The target was the bacterial transcription antitermination protein NusB.

Target sequence: MSGSSRHLARRAAIQALYQWEMTQQPRLEIEKYFLADDRLKKTDNAYFQELIREIPRLVEDIDSSLLPYIDRDIALIDPIEKAVLRLAAYELIHHAEIPYRVVLNEAIELSRTYGSDNGYRFVNGILDKMGAEVRSIEAAANQ

Starting minibinder sequence: QIKIRQLIILRELIPNKEEFEKLKKKIDKKFDEKKKKKGGDDPDDYKLYNKVFKEVLKEYFKSKR

Predicted structure:
Amino acid sequence: MSGSSRHLARRAAIQALYQWEMTQQPRLEIEKYFLADDRLKKTDNAYFQELIREIPRLVEDIDSSLLPYIDRDIALIDPIEKAVLRLAAYELIHHAEIPYRVVLNEAIELSRTYGSDNGYRFVNGILDKMGAEVRSIEAAANQ
Amino acid sequence: QIKIRQLIILRELIPNKEEFEKLKKKIDKKFDEKKKKKGGDDPDDYKLYNKVFKEVLKEYFKSKR
């Protein structure tokens, strides 16, 4: 496991976003459940809270940003891959300070942790295309 | 394969091993009961499992409010 407290925050956020999609609980009840969890001791809790508050709030905009790069109905995407895509898209759009390569590498690692052998390839293909457009100046400058 | 993925993330969602095992048994029991009512093996058993999994998860977290 990476030593980054942000990596742990992203991992916990994937679990919370999965719970959110599966149960349709209010995000604040999910947040309360996770914050009572002792496993968040070494996690960047502020970033975790940001992710689970902002991603559901912005979900329609985030999904719209992903849609041009998805070749199927978003409702048919496995909830695990969907959570990873939403988190990574959020970071690409709203966290320009996080390098493009870091966002992609974190998303691939998260998908491998919970996904099928082919799930990370699906995630990578979509985010590679989206990132090239959203971060085009950064991608060109990092030659 | 999908069943294994769902159990991995369920284990992380429910860190208490005893509660996890109880919930896993409940999911399996409900799935087996509904599978028997449908008359045995069906290519759509994955969809039935996912539906049962979702229902049980909703009930569990509703009781945790």

All structures and binding outcomes described here were computed, and none was measured in an experiment.

The first variant changed three residues in the binder's third helix: Phe53 to Val, Leu57 to Tyr and Phe61 to Tyr. Phe53 had rested on the target's Tyr18 and Met22, Leu57 on Met22 and Thr23, and Phe61 on Gln19, Thr23, Gln25 and Tyr33. The combination was predicted to weaken binding greatly, leaving no reliable complex. Shrinking one side chain while enlarging its neighbours may have spoiled the fit of this helix.

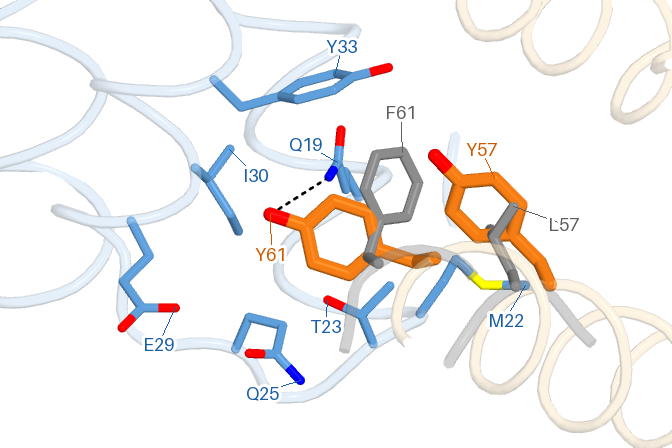
Binder Phe61 to Tyr and Leu57 to Tyr near target Met22, Thr23 and Tyr33, with old side chains in gray, new ones in orange and target residues in blue. Here and below, any dashes link polar atoms that lie close in one sampled model; the text goes by what most predictions agree on, which may be fewer bonds.

Two mutations in the binder's first helix followed, Arg5 to Asn and Leu13 to His. Arg5 had formed salt bridges with target Asp78 and Glu81, while Leu13 had lain against target Gln15, Tyr18 and Phe34. Predicted binding weakened sharply, and the binder found no dependable position. Asparagine lacks arginine's charge and reach, and histidine is more polar than leucine, so either could have been responsible.

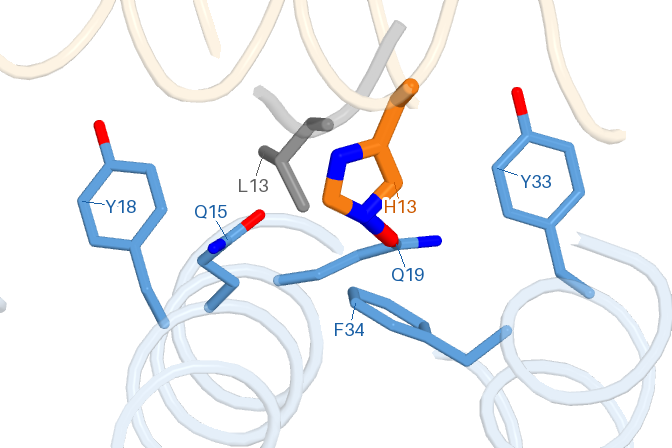
Binder Leu13 to His beside target Gln15, Tyr18 and Phe34.

Binder Arg5 to Lys was tried alone. Besides its salt bridges, the arginine had leaned on the target's Tyr114, Gly115 and Ser116. This was predicted to weaken binding severely, with no credible docking. Positive charge alone was apparently insufficient here, perhaps because arginine's flat guanidinium group can spread hydrogen bonds more widely than lysine's amine.

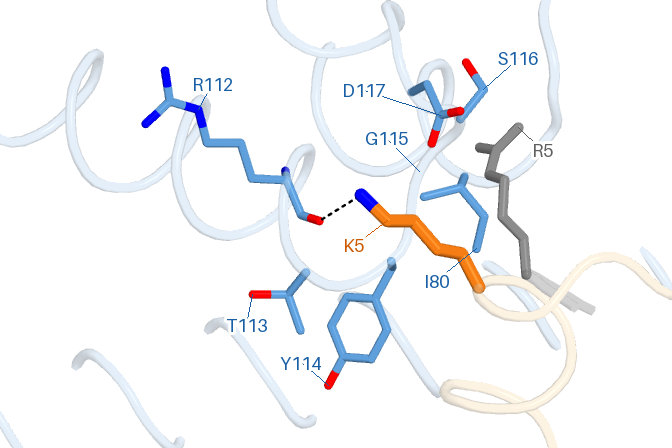
Binder Arg5 to Lys with target Ile80, Tyr114, Gly115 and Ser116.

The next variant mutated binder Lys58, which touched target Thr23, to Trp. A large weakening of binding was predicted, and the placement of the binder became uncertain. A rigid indole may have been hard to accommodate where a flexible lysine had fitted.

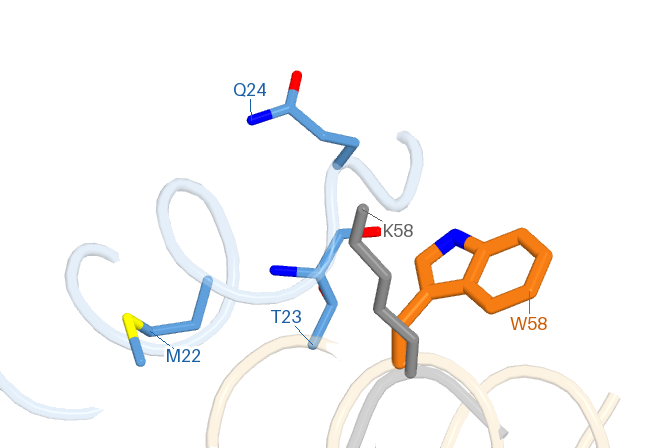
Binder Lys58 to Trp near target Met22, Thr23 and Gln24.

Lys54 to Arg was then paired with Phe61 to His. The binder's Lys54 had contacted target Met22, and Phe61 had covered the patch around target Gln19 and Tyr33. Together they were predicted to weaken binding markedly, and no convincing complex formed. The smaller, more polar ring at 61 was a plausible cause, although its effect was not separated from the arginine's.

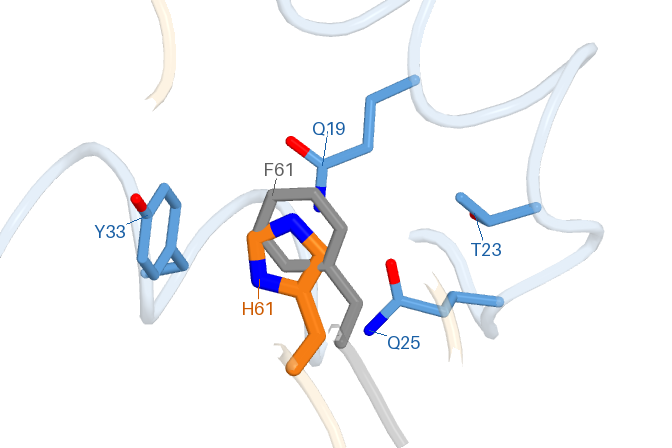
Binder Phe61 to His among target Gln19, Thr23, Gln25 and Tyr33.

Another variant combined Ile9 to Phe with Lys54 to Trp. Binder Ile9 had nestled among the target's Gln15, Tyr18 and Tyr114, and Lys54 had lain on its Met22. Binding was predicted to be much weaker, again without a trustworthy structure. Both mutations added aromatic bulk, which may have held the helices away from the target.

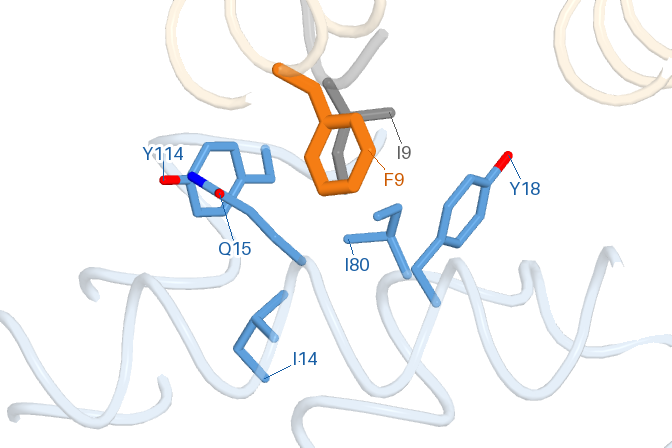
Binder Ile9 to Phe surrounded by target Gln15, Tyr18, Ile80 and Tyr114.

At the binder's C terminus, Arg65 to Met replaced a residue that lay against target Glu29. The mutation was predicted to weaken binding substantially and left the binding mode unresolved. Losing a positive charge near a glutamate could have contributed, but this peripheral contact did not explain so large an effect.

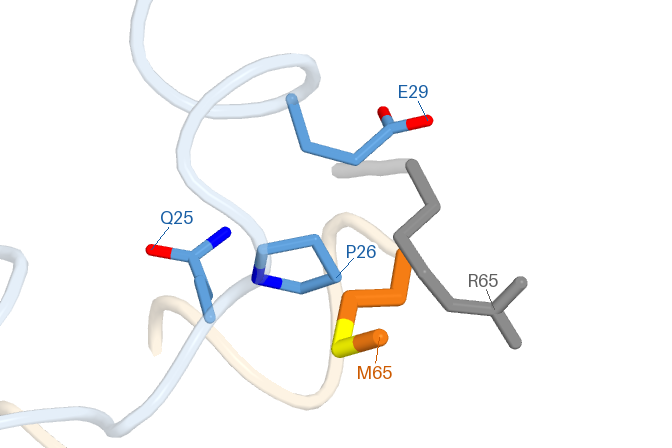
Binder Arg65 to Met near target Gln25, Pro26 and Glu29.

Asn50 to Leu altered a position in the binder's third helix that had made no consistent contact with the target. It was predicted to strengthen binding, and this variant became the running best. Leu50 settled against target Pro79, probably giving that nonpolar ring a better partner than an amide. The first helix adjusted too: binder Gln6 gained hydrogen bonds to target Tyr18 and Asp78, and binder Ile9 reached target Ile80, although binder Leu13 lost touch with Tyr18.

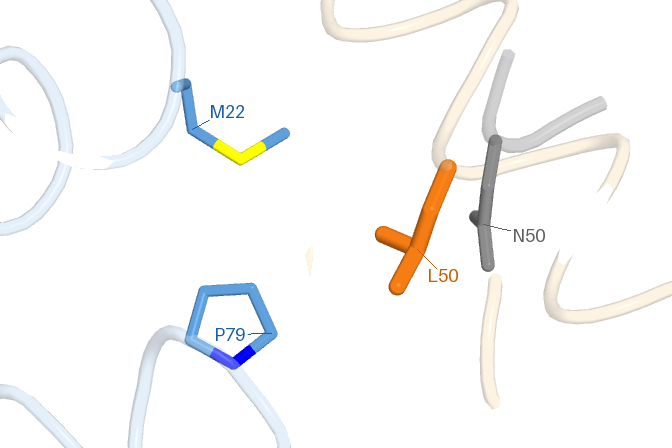
Binder Asn50 to Leu with target Met22 and Pro79.

With Leu50 in place, the binder received Gln6 to Ser, Ile9 to Glu and Pro15 to Arg. Gln6 had hydrogen-bonded to target Tyr18 and Asp78, Ile9 had sat among Gln15, Tyr18, Ile80 and Tyr114, and Pro15 had touched Arg39. The set was predicted to weaken binding drastically, yielding no reliable complex. Each mutation had a possible cost: a serine too short for the hydrogen bonds, a charge in a largely nonpolar site, and an arginine facing another arginine.

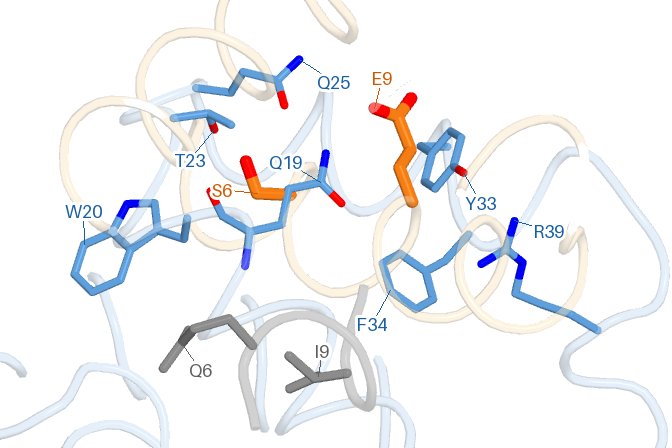
Binder Ile9 to Glu and Gln6 to Ser, with the variant laid onto the earlier design's pose and target Gln19, Tyr33, Phe34 and Arg39 drawn.

Arg5 to Lys returned, now with Leu57 to Met. In the running best, binder Arg5 paired with target Asp78 and Glu81 and touched Ile80, Gly115 and Ser116, while Leu57 touched only Met22. This variant was predicted to weaken binding. Lys5 kept the salt bridges but exchanged Ser116 for Tyr114, and Met57 spread across target Tyr18, Met22 and Thr23, as binder Phe53 lost Tyr18 and Leu13 regained it. Given its earlier result alone, the lysine was the likelier liability.

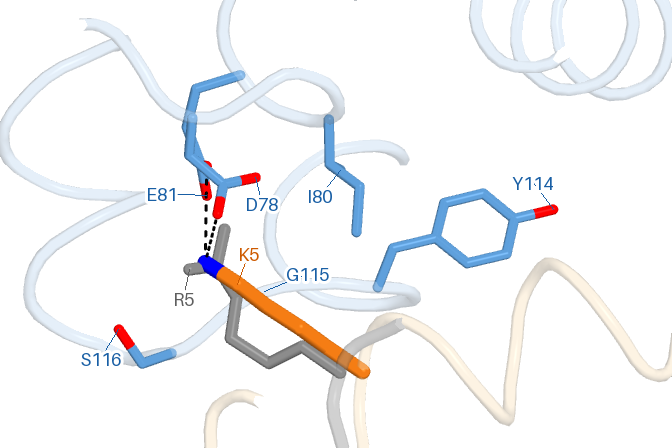
Binder Arg5 to Lys beside target Asp78, Ile80 and Glu81.

Ile8 to Lys and Leu13 to Ile came next. Binder Ile8 had rested on target Tyr114, and Leu13 had contacted target Gln15, Gln19 and Phe34, with backbone hydrogen bonds to Tyr33 and Arg39. The pair was predicted to strengthen binding and was carried forward in the running best. Lys8 stayed on Tyr114 and added a hydrogen bond to the backbone of target Thr113. Ile13 kept the leucine's contacts and added Tyr18, while binder Glu12 gained a backbone hydrogen bond to Arg39. Either lysine's polar tip or isoleucine's different branching could have supplied the benefit.

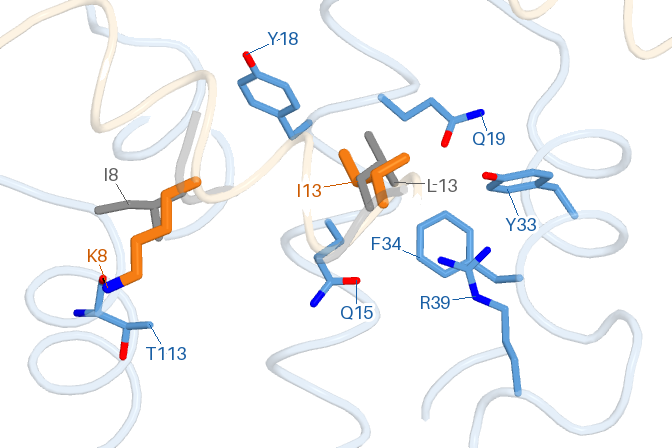
Binder Leu13 to Ile and Ile8 to Lys with target Tyr18, Phe34, Arg39 and Thr113.

The following variant carried Lys8 to Tyr, Glu12 to Leu and Lys58 to Asp. Binder Lys8 had bonded to the target's Thr113 backbone, Glu12 had made a salt bridge with Arg11 and hydrogen bonds with Gln15 and Tyr114, and Lys58 had touched Thr23. The prediction was a steep weakening of binding. Tyr8 and Leu12 still touched Tyr114 but lost those polar links, and Asp58 shifted to target Gln24, bonding to its backbone. Binder Arg5, Ile9 and Ile13 also lost contact with target Ile80, Ile14 and Phe34, respectively, suggesting that the whole first helix sat less snugly.

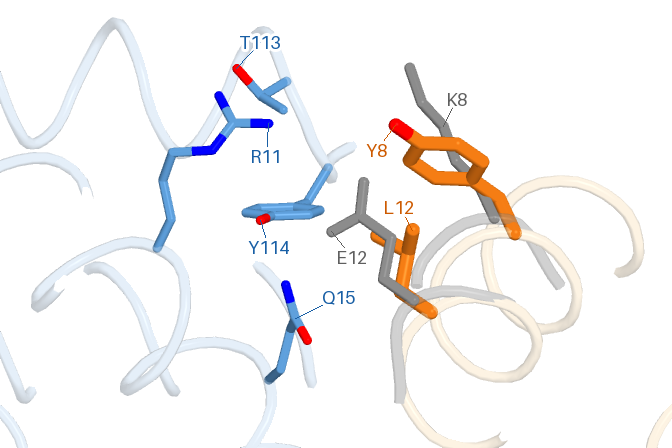
Binder Glu12 to Leu and Lys8 to Tyr facing target Arg11, Gln15, Thr113 and Tyr114.

Ile9 to Asn, Ile14 to Trp and Leu57 to Asn were introduced together. Binder Ile9 had filled the space among target Ile14, Gln15, Tyr18, Ile80 and Tyr114, the binder's own Ile14 had only grazed target Tyr33, and Leu57 had lain on target Met22. They were predicted to weaken binding greatly, and no well-defined complex emerged. Polar amides at two hydrophobic contacts were a likely cost, though the bulky tryptophan could also have interfered.

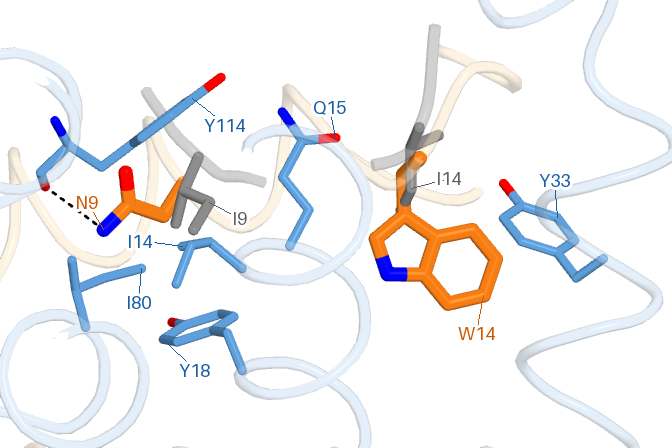
Binder Ile9 to Asn and Ile14 to Trp near target Tyr18, Tyr33, Ile80 and Tyr114.

The binder then took Glu12 to Asp, Phe53 to Leu and Leu57 to Met. Glu12 had linked target Arg11, Gln15 and Tyr114, Phe53 had touched target Tyr18 and Met22, and Leu57 had reached Met22 alone. These mutations were predicted to strengthen binding, and all three entered the running best. Asp12 kept the Arg11 salt bridge and the Tyr114 hydrogen bond but lost the one to Gln15. Leu53 touched only Met22, while Met57 extended over Tyr18, Met22 and Thr23. The smaller residue at 53 may have made room for the flexible methionine, but no mutation's share was isolated.

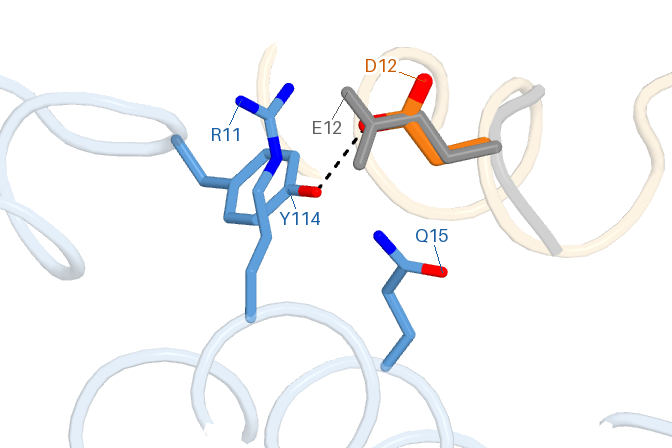
Binder Glu12 to Asp with target Arg11, Gln15 and Tyr114.

Tyr46 to Arg and Lys54 to Arg replaced binder residues that had hydrogen-bonded to target Asp78 and rested on target Met22, respectively. Predicted binding was essentially unchanged, so neither was kept. Arg46 formed a salt bridge with Asp78, and Arg54 formed one with target Glu21 and bonded to its backbone, but also came near target Lys82. That repulsion, and the cost of stripping water from charged groups, may have cancelled the gains.

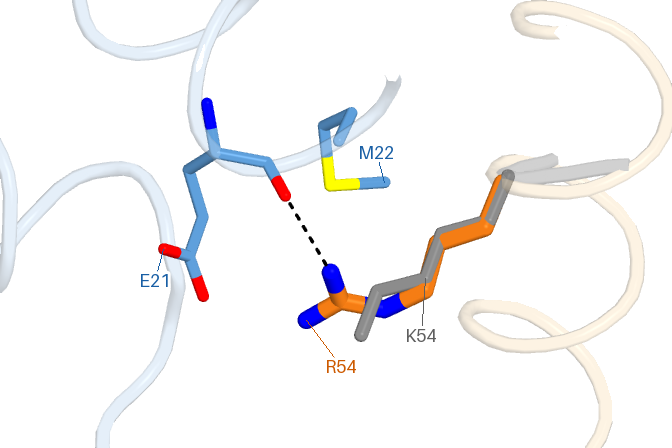
Binder Lys54 to Arg beside target Glu21 and Met22.

Ile9 to Met, Leu53 to Ala and Met57 to Glu were also tested. Binder Ile9 had occupied its site between target Ile14, Tyr18 and Ile80, Leu53 had lain on Met22, and Met57 had spanned Tyr18, Met22 and Thr23. Binding was predicted to weaken. Met9 lost target Ile14, Ala53 scarcely reached Met22, and Glu57 hydrogen-bonded to Tyr18 but gave up Thr23. Binder Leu50 picked up Met22, while Phe61 lost target Gln25. Thinner hydrophobic packing probably outweighed the new hydrogen bond.

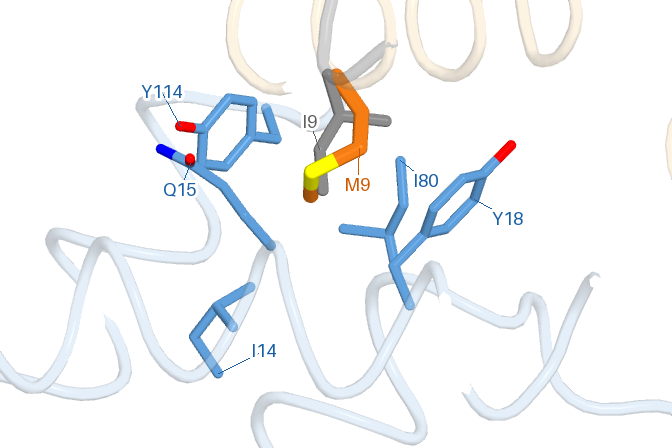
Binder Ile9 to Met among target Ile14, Tyr18, Ile80 and Tyr114.

Binder Tyr46 to Arg was tried by itself, replacing the tyrosine that bonded to target Asp78. It was predicted to leave binding about the same and was not adopted. This time the arginine merely brushed the target from Leu76 to Pro79. With similar outcomes whether or not it formed a salt bridge, position 46 seemed to contribute little.

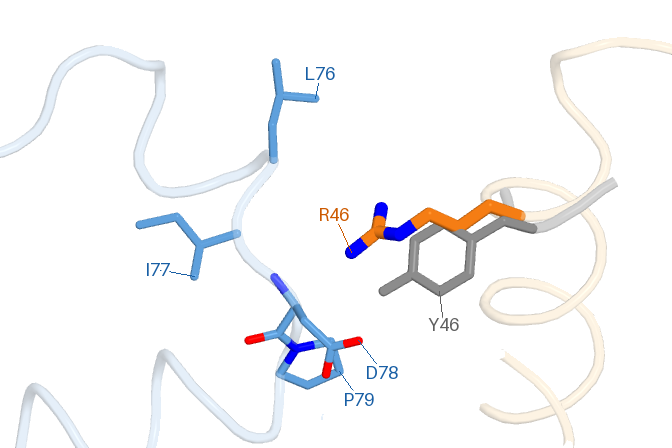
Binder Tyr46 to Arg near target Leu76, Ile77, Asp78 and Pro79.

Asp12 to Ser removed the binder carboxylate that paired with target Arg11 and hydrogen-bonded to target Tyr114. No appreciable change in binding was predicted, and the running best kept its aspartate. Ser12 lost both interactions but still touched target Gln15 and retained the backbone hydrogen bond to Arg39. The salt bridge therefore appeared dispensable, at least with a small polar replacement.

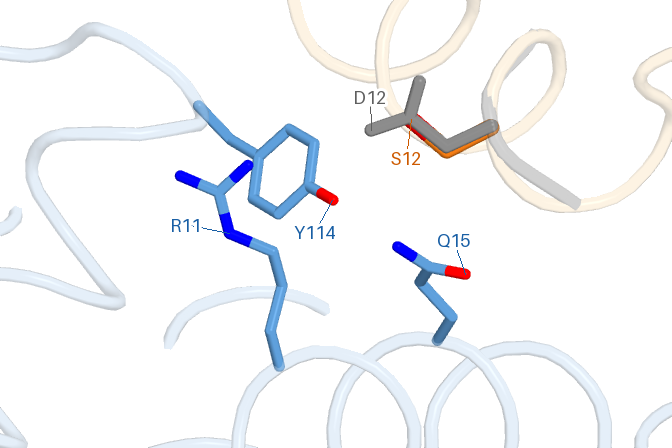
Binder Asp12 to Ser with target Arg11, Gln15 and Tyr114.

The best design overall carried Ile8 to Lys, Glu12 to Asp, Leu13 to Ile, Asn50 to Leu, Phe53 to Leu and Leu57 to Met. It was predicted to bind far more strongly than the starting design, with a confidently modelled interface.

Final sequence: QIKIRQLKILRDIIPNKEEFEKLKKKIDKKFDEKKKKKGGDDPDDYKLYLKVLKEVMKEYFKSKR

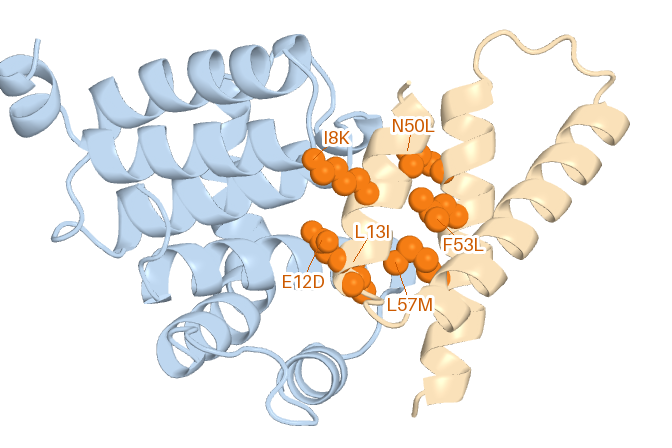
The whole final complex, with the target in pale blue, the binder in pale orange and the side chains that differ from the start as orange spheres.

Taken together, the predictions favored two binder helices meeting the target with medium-sized hydrophobic side chains, bordered by polar contacts. On the first helix they favored Arg5 against target Asp78 and Glu81, Gln6 bonding to Tyr18 and Asp78, and Lys8 reaching the Thr113 backbone. Isoleucines suited binder positions 9 and 13, on either side of target Tyr18, and position 12 accepted a small polar residue with or without a charge.

On the third helix, the predictions favored Leu50 against target Pro79, the only gain traced to a single mutation. They also favored Leu53 and Met57 over target Met22, Lys58 beside Thr23, and Phe61 against Gln19, Gln25 and Tyr33.

They argued against lysine at binder position 5, tryptophan at 58 and, in the starting design, methionine at 65. Less certainly, because the mutations came in groups, they disfavored aromatic or polar residues at 9 and 57, very small ones at 53 and more polar rings at 61. Extra salt bridges from positions 46 and 54 brought no predicted benefit.